# Reading a minibinder's interface with an IrrE N-terminal-like domain

The starting design is a helical minibinder of 66 residues that finds no reliable position on its target, a Bacillales protein containing an IrrE N-terminal-like domain. All structures and binding effects here come from calculation rather than experiment.

Target: MKDFIVAEVQRLIKKFKTRDPFLIAEKLGVHVVPWDFTDEVQGMYKYERKNKFIFINNNLGKVRNFVMGHELGHSVLHPKHNASFLKKNTFFPESKYERQASQFAVELLLPDECLSEYEDTHLSIYEIAEIYGVPREVAYLKKFKH

Starting binder: MTEEEIRKLEKIFGKKIVKRMLKIYKKMKARGLINEPMKALGYAFLEEENPTEEEIEIVKEVKAEE

Co-folded model of the target and the binder:
Amino acid sequence: MKDFIVAEVQRLIKKFKTRDPFLIAEKLGVHVVPWDFTDEVQGMYKYERKNKFIFINNNLGKVRNFVMGHELGHSVLHPKHNASFLKKNTFFPESKYERQASQFAVELLLPDECLSEYEDTHLSIYEIAEIYGVPREVAYLKKFKH
Amino acid sequence: MTEEEIRKLEKIFGKKIVKRMLKIYKKMKARGLINEPMKALGYAFLEEENPTEEEIEIVKEVKAEE
Repeated sequence: MKDFIVAEVQRLIKKFKTRDPFLIAEKLGVHVVPWDFTDEVQGMYKYERKNKFIFINNNLGKVRNFVMGHELGHSVLHPKHNASFLKKNTFFPESKYERQASQFAVELLLPDECLSEYEDTHLSIYEIAEIYGVPREVAYLKKFKH
Repeated sequence: MTEEEIRKLEKIFGKKIVKRMLKIYKKMKARGLINEPMKALGYAFLEEENPTEEEIEIVKEVKAEE
């Protein structure tokens, strides 16, 4: 049984020839708005007046691409469902929609080939995920083809 | 929030929604429920999933004032 989130991510990567969530958002016409949130909110997706908006916290650091991929997941998987991504929810998603958006980001950023690419390094999957910008706490969401 | 940020949100979401958002934020912040104004946006649209009874009460109070 093929996971629909994995299928959608692979479709976008093939179409746009990139895993960069900011570039994919641009090509899809999604408006990306840097915003001075407090630490409480990492990002927010909003559909309004036929436009898609992703607000992204200016101070994310290493998790910036993951958070952008999460919000992009909302824009693709749940286009009319408004959502905010709280810092506390990285470890424990509040809903199915949040889990799916995080899975989208993980699948986008962490290629299936990451295990073979780093086979000789003795790194754990968690360390490998961090190399690709995926917080170790959500690495479990990755579905390898095997 | 700055006046510039408020104006930007008004262009995106409209003055009515932003006014409601700011009222909700003020009430929820006063009760220690939130500390980020943008968290009030979902409540302003009546789109939050699983709000607490206290949050529902605040939203109803703000809507009643409109």

Each round changes the parent sequence, meaning the best design so far, and is judged against it.

## The central loop and the helices

Q: Binder loop residue E36 has no assignable contacts while the placement is unsettled. What does E36N do?

A: It is predicted to be damaging. Removing the negative charge leaves the placement uncertain, so contacts cannot tell us why.

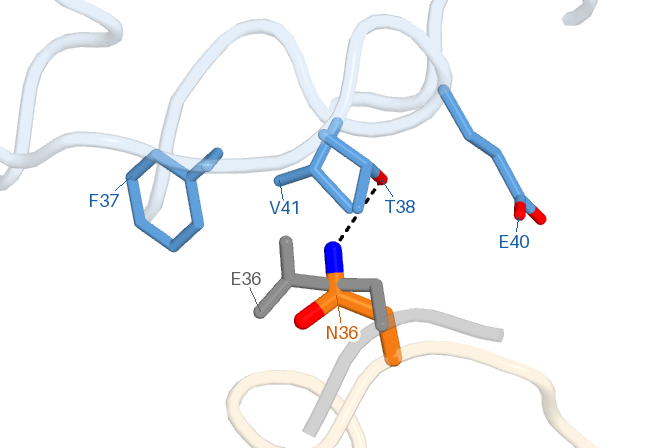
E36N near target F37, T38, E40 and V41, with the old side chain gray, the new one orange and target residues blue. These views use one predicted model apiece and draw its polar contacts as dashes; the text goes by what most predictions agree on, which may be fewer bonds.

Q: F13, in the binder's first helix, likewise has no known partner. How does F13L fare?

A: It underperforms in silico. Leucine is smaller and lacks the aromatic ring, but neither design docks reliably enough to suggest a cause.

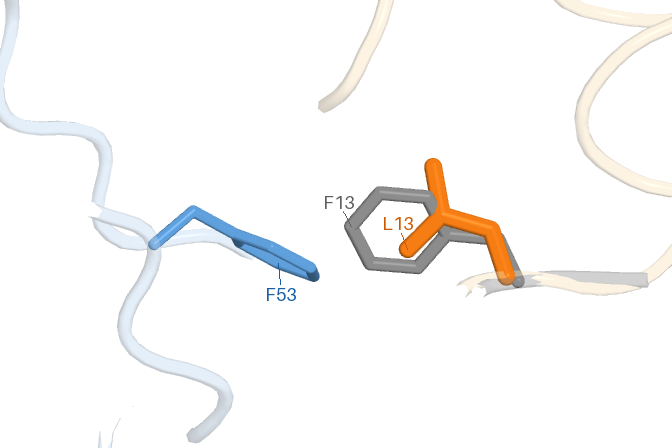
F13L near target F53, with the old binder superimposed on the new pose.

Q: Binder K39, in helix 3, has no defined contacts either. What follows from K39L?

A: Predicted binding is greatly improved, and K39L is carried forward. The binder now settles, with L39 against target E40, V41 and L86. Leucine probably suits the greasy valine and leucine, where burying lysine's charge would be costly.

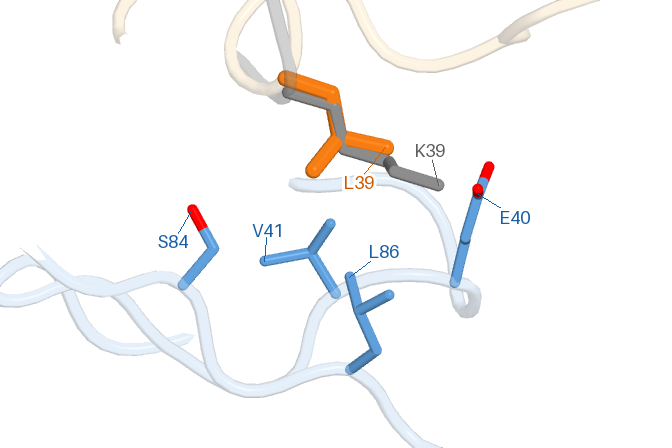
K39L with target E40, V41, S84 and L86.

Q: Binder E5, in helix 1, rests on target W35 near the like-charged target D36. Binder E36 touches target F37 and V41 and hydrogen-bonds to T38 and its backbone. What about E5Q/E36D?

A: The pair is predicted to be harmful. Q5 keeps W35 without the repulsion, and binder D36 keeps the hydrogen bonds, touching T38 and V41 but not F37. Binder I34 gains contact with target E40, and binder E48 with target S84, but L39 loses E40 and V41. That loss may matter, though neither change can be singled out.

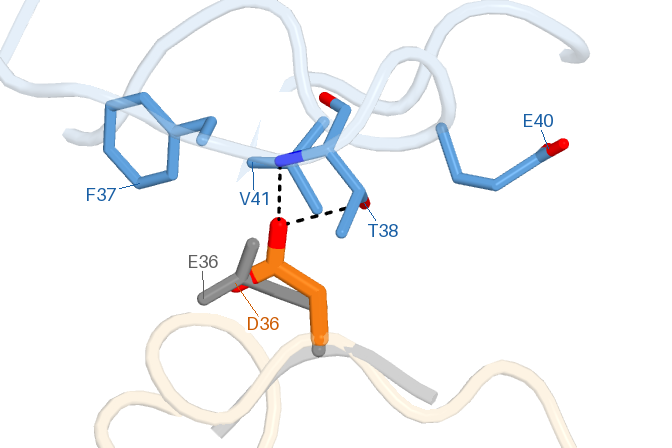
E36D with target F37, T38, E40 and V41.

Q: Binder Y25, in helix 2, has no lasting target contact, while E36 again lies against target F37, T38 and V41. How does Y25F/E36D compare?

A: It outperforms in silico, and both changes are kept. F25 makes no lasting contact either. Binder D36 retains the hydrogen bonds and nestles against all three target residues. The shorter acid may fit more snugly, or F25 may help the fold. Since E36D appears in both a losing and a winning pair, we cannot assign credit.

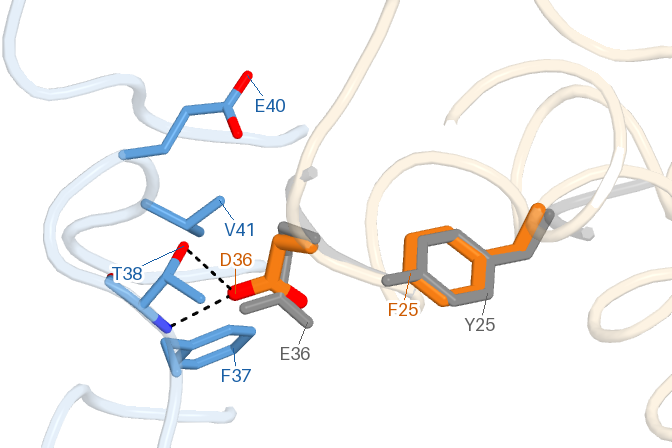
Y25F/E36D with target F37, T38, E40 and V41.

Q: In the binder's central loop, I34 grazes target E40, and D36 hydrogen-bonds to target T38. What happens with I34R/D36L?

A: Predicted binding is sharply reduced, and the placement becomes uncertain. Leucine cannot make aspartate's side-chain hydrogen bonds, a plausible cause, but the new arginine could also be responsible.

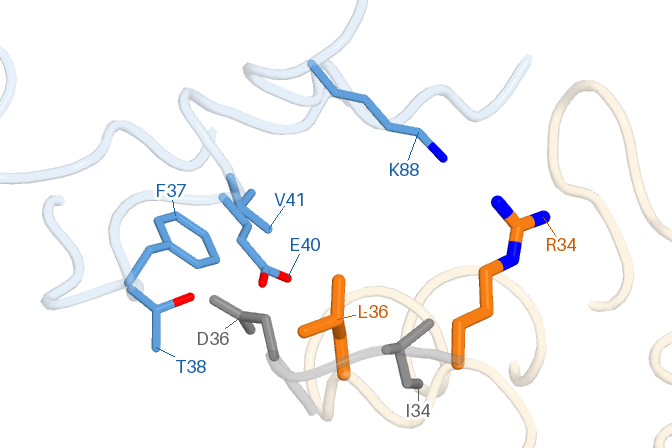
I34R/D36L near target F37, T38, E40, V41 and K88.

## Helices 3 and 4

Q: Binder F45, in helix 3, leans on target E48. What does F45K bring?

A: It is predicted to be advantageous and joins the parent sequence. K45 forms a salt bridge with that glutamate, which probably prefers a positive partner to a nonpolar ring.

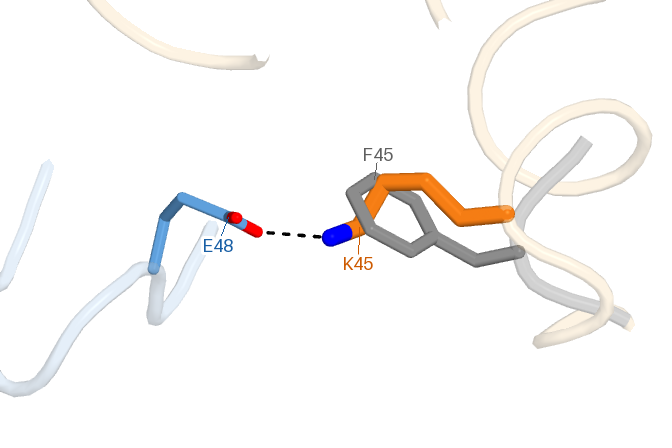
F45K beside target E48.

Q: Binder M38, in helix 3, sits among target W35, F37, M44 and F55. How does M38F do in this largely aromatic patch?

A: It underperforms in silico. F38 touches the same residues, but binder L9 loses target F55. The rigid ring may crowd a space that flexible methionine can share.

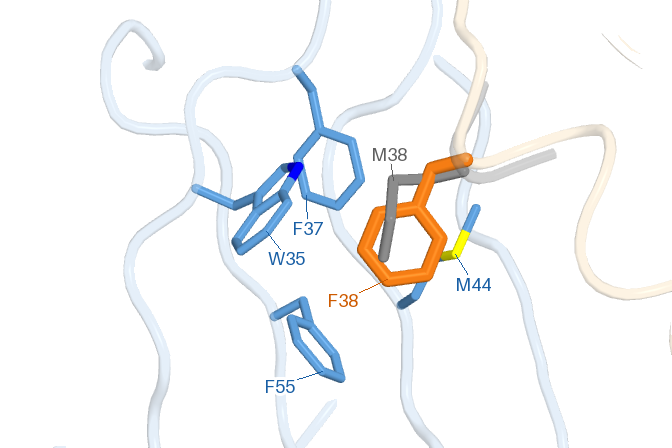
M38F among target W35, F37, M44 and F55.

Q: Binder K63, in helix 4, has no persistent target partner. What is the effect of K63E?

A: Predicted binding is essentially unchanged, and the parent sequence stays. E63 finds no partner either, so this position is probably too remote for its charge to matter.

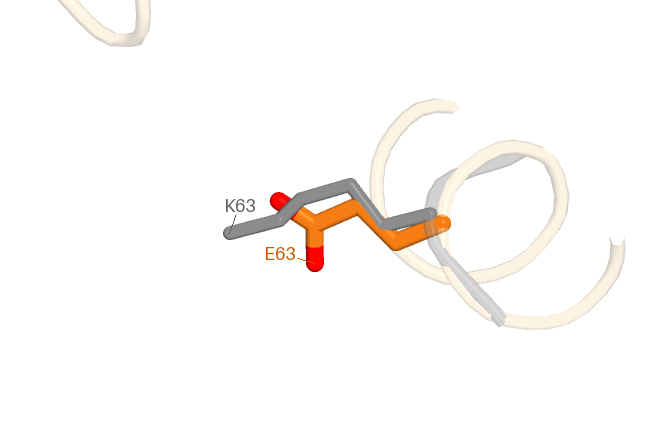
K63E, with no target residue near enough to be drawn.

Q: Binder L39 lies against target E40, V41 and L86. What comes of the larger side chain in L39F?

A: The change is predicted to be very damaging. F39 reaches the same residues, so the contacts alone do not explain it. A broad, flat ring may simply fit poorly.

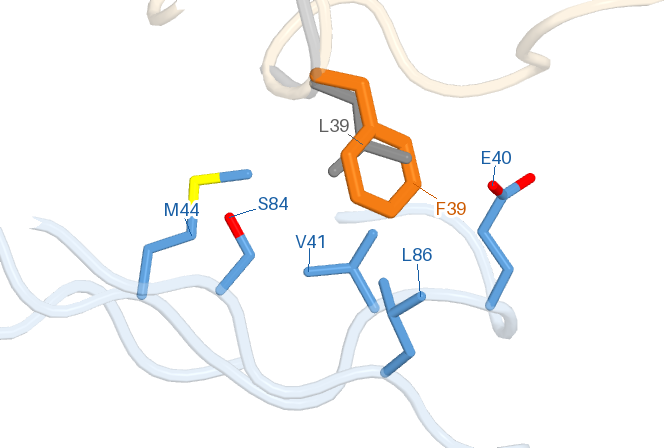
L39F with target E40, V41, M44, S84 and L86.

Q: From that same leucine and its partners, what about the smaller L39V?

A: Predicted binding is reduced. V39 keeps only E40. New contacts link binder K11 to target R49, binder D36 to target E40 and binder E47 to target K46, but apparently do not compensate. Valine seems too short to reach V41 and L86, so size and shape appear to matter alongside hydrophobicity.

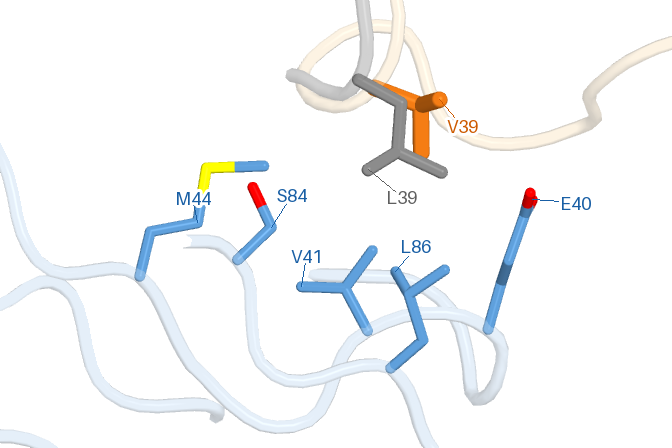
L39V with target E40, V41, M44, S84 and L86.

Q: Binder L41, also in helix 3, rests against target K46. How does L41F fare?

A: It is predicted to be harmful. F41 only brushes K46. An aromatic ring can pair well with lysine, but here leucine seems to meet it more closely.

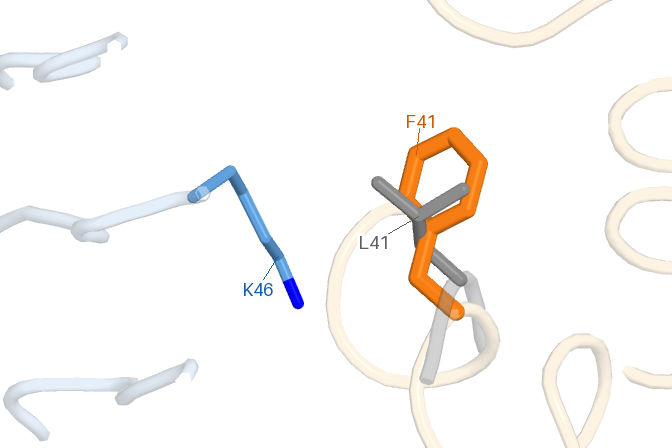
L41F beside target K46.

## The loops and helix 1

Q: Binder loop residue I34 has only a glancing contact with target E40. What does its isomer do in I34L?

A: It underperforms badly in silico, leaving no dependable placement. So slight a contact cannot explain this. Isoleucine, branched close to the backbone, may help shape the loop, which would also fit the result with I34R/D36L.

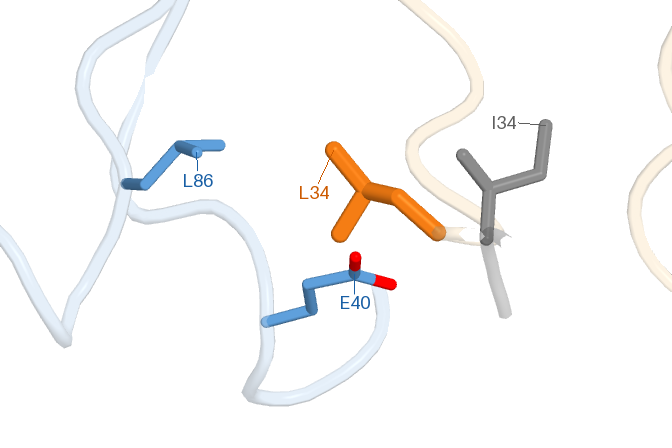
I34L near target E40 and L86, with the variant superimposed on the earlier design's pose.

Q: Binder L9, in helix 1, lies on target W35 and F55. What follows from L9W?

A: Predicted binding is greatly reduced, and the binder no longer docks reliably. Tryptophan is probably too bulky for a patch that also holds binder M38.

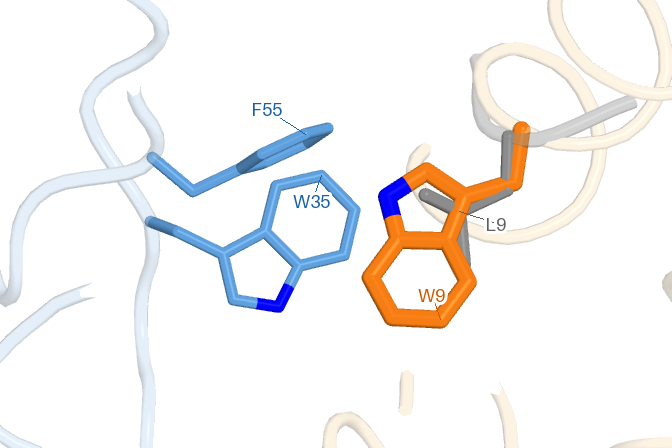
L9W near target W35 and F55, with the variant superimposed on the earlier design's pose.

Q: Binder E5 touches target W35 near the acidic target D36, and binder loop residue E49 skims target H81. What about E5D/E49K?

A: The pair is predicted to be tolerated, with no real gain, and is not kept. D5 retains W35 without the close like charge, while K49 has no lasting contact. Both positions may be forgiving, or their effects may cancel.

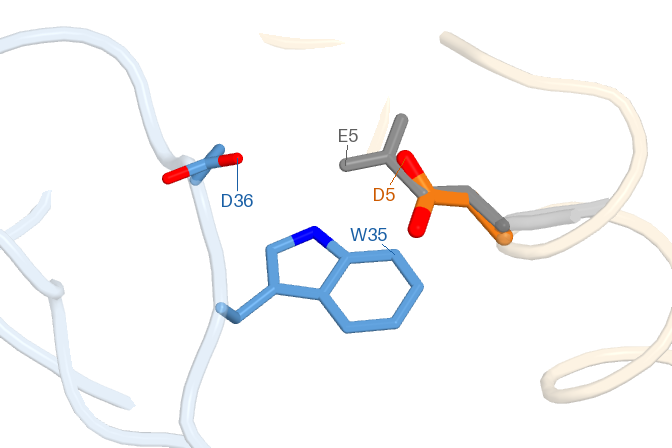
E5D with target W35 and D36.

Q: Binder loop residue N35 makes a backbone hydrogen bond with target E40. How does N35V compare?

A: It is predicted to be very harmful. V35 merely grazes target T38, and the backbone bonds to E40 from both binder positions 35 and 36 disappear. Asparagine adopts backbone shapes that valine resists, so the loop probably rearranges.

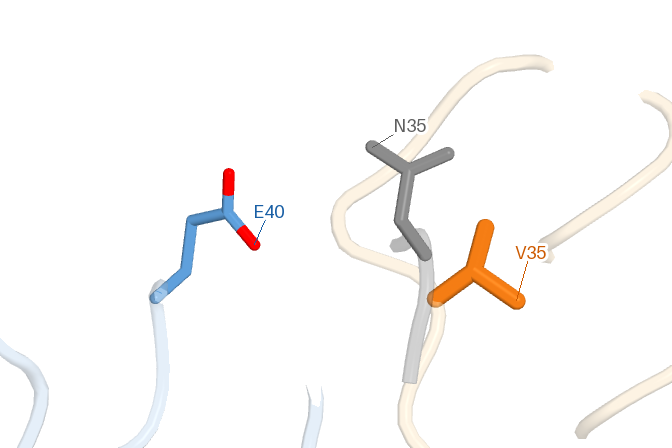
N35V beside target E40.

Q: Binder L9 covers target W35 and F55, and N35 bonds to target E40. What happens with L9K/N35F?

A: This variant underperforms severely in silico, with no trustworthy placement. Lysine brings charge to a nonpolar patch, and phenylalanine may distort the loop. Either could be responsible.

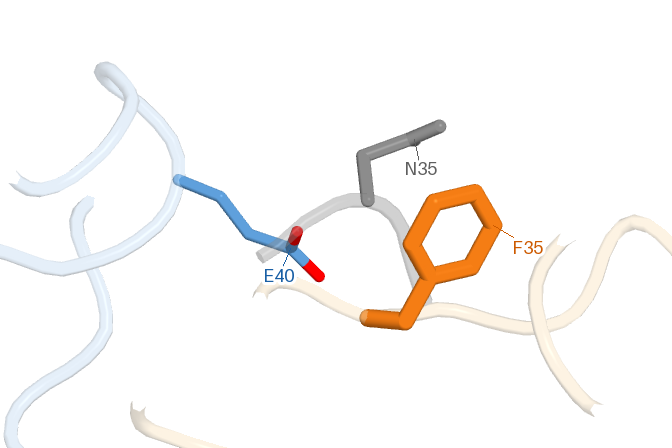
N35F near target E40, with the variant superimposed on the earlier design's pose.

## The whole interface

The best design carries Y25F/E36D/K39L/F45K. Its interface is modelled with confidence, and its predicted binding is far better than the start's.

Final binder: MTEEEIRKLEKIFGKKIVKRMLKIFKKMKARGLINDPMLALGYAKLEEENPTEEEIEIVKEVKAEE

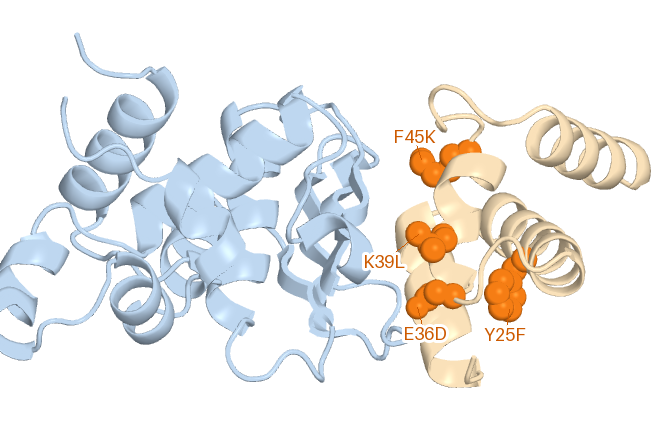
The final complex, with the target pale blue, the binder pale orange and side chains that differ from the start as orange spheres.

The predictions favor moderately sized nonpolar side chains on the target's greasy patches. Binder L39 meets target V41 and L86, and leucine does better there than lysine, phenylalanine or valine. Binder L9 and M38 share the patch around target W35 and F55. Binder I12 and F13 also cover F55, and L41 rests on target K46.

In the central loop, they favor keeping binder I34 and N35, with an acid at 36 to hydrogen-bond to target T38 and a backbone positioned to bond with target E40. Opposite target E48, they favor a positive side chain at binder position 45.

The changes to avoid, by these predictions, are bulky aromatics at binder positions 9, 38, 39 and 41, a shorter side chain at 39, and even modest substitutions at 34 or 35.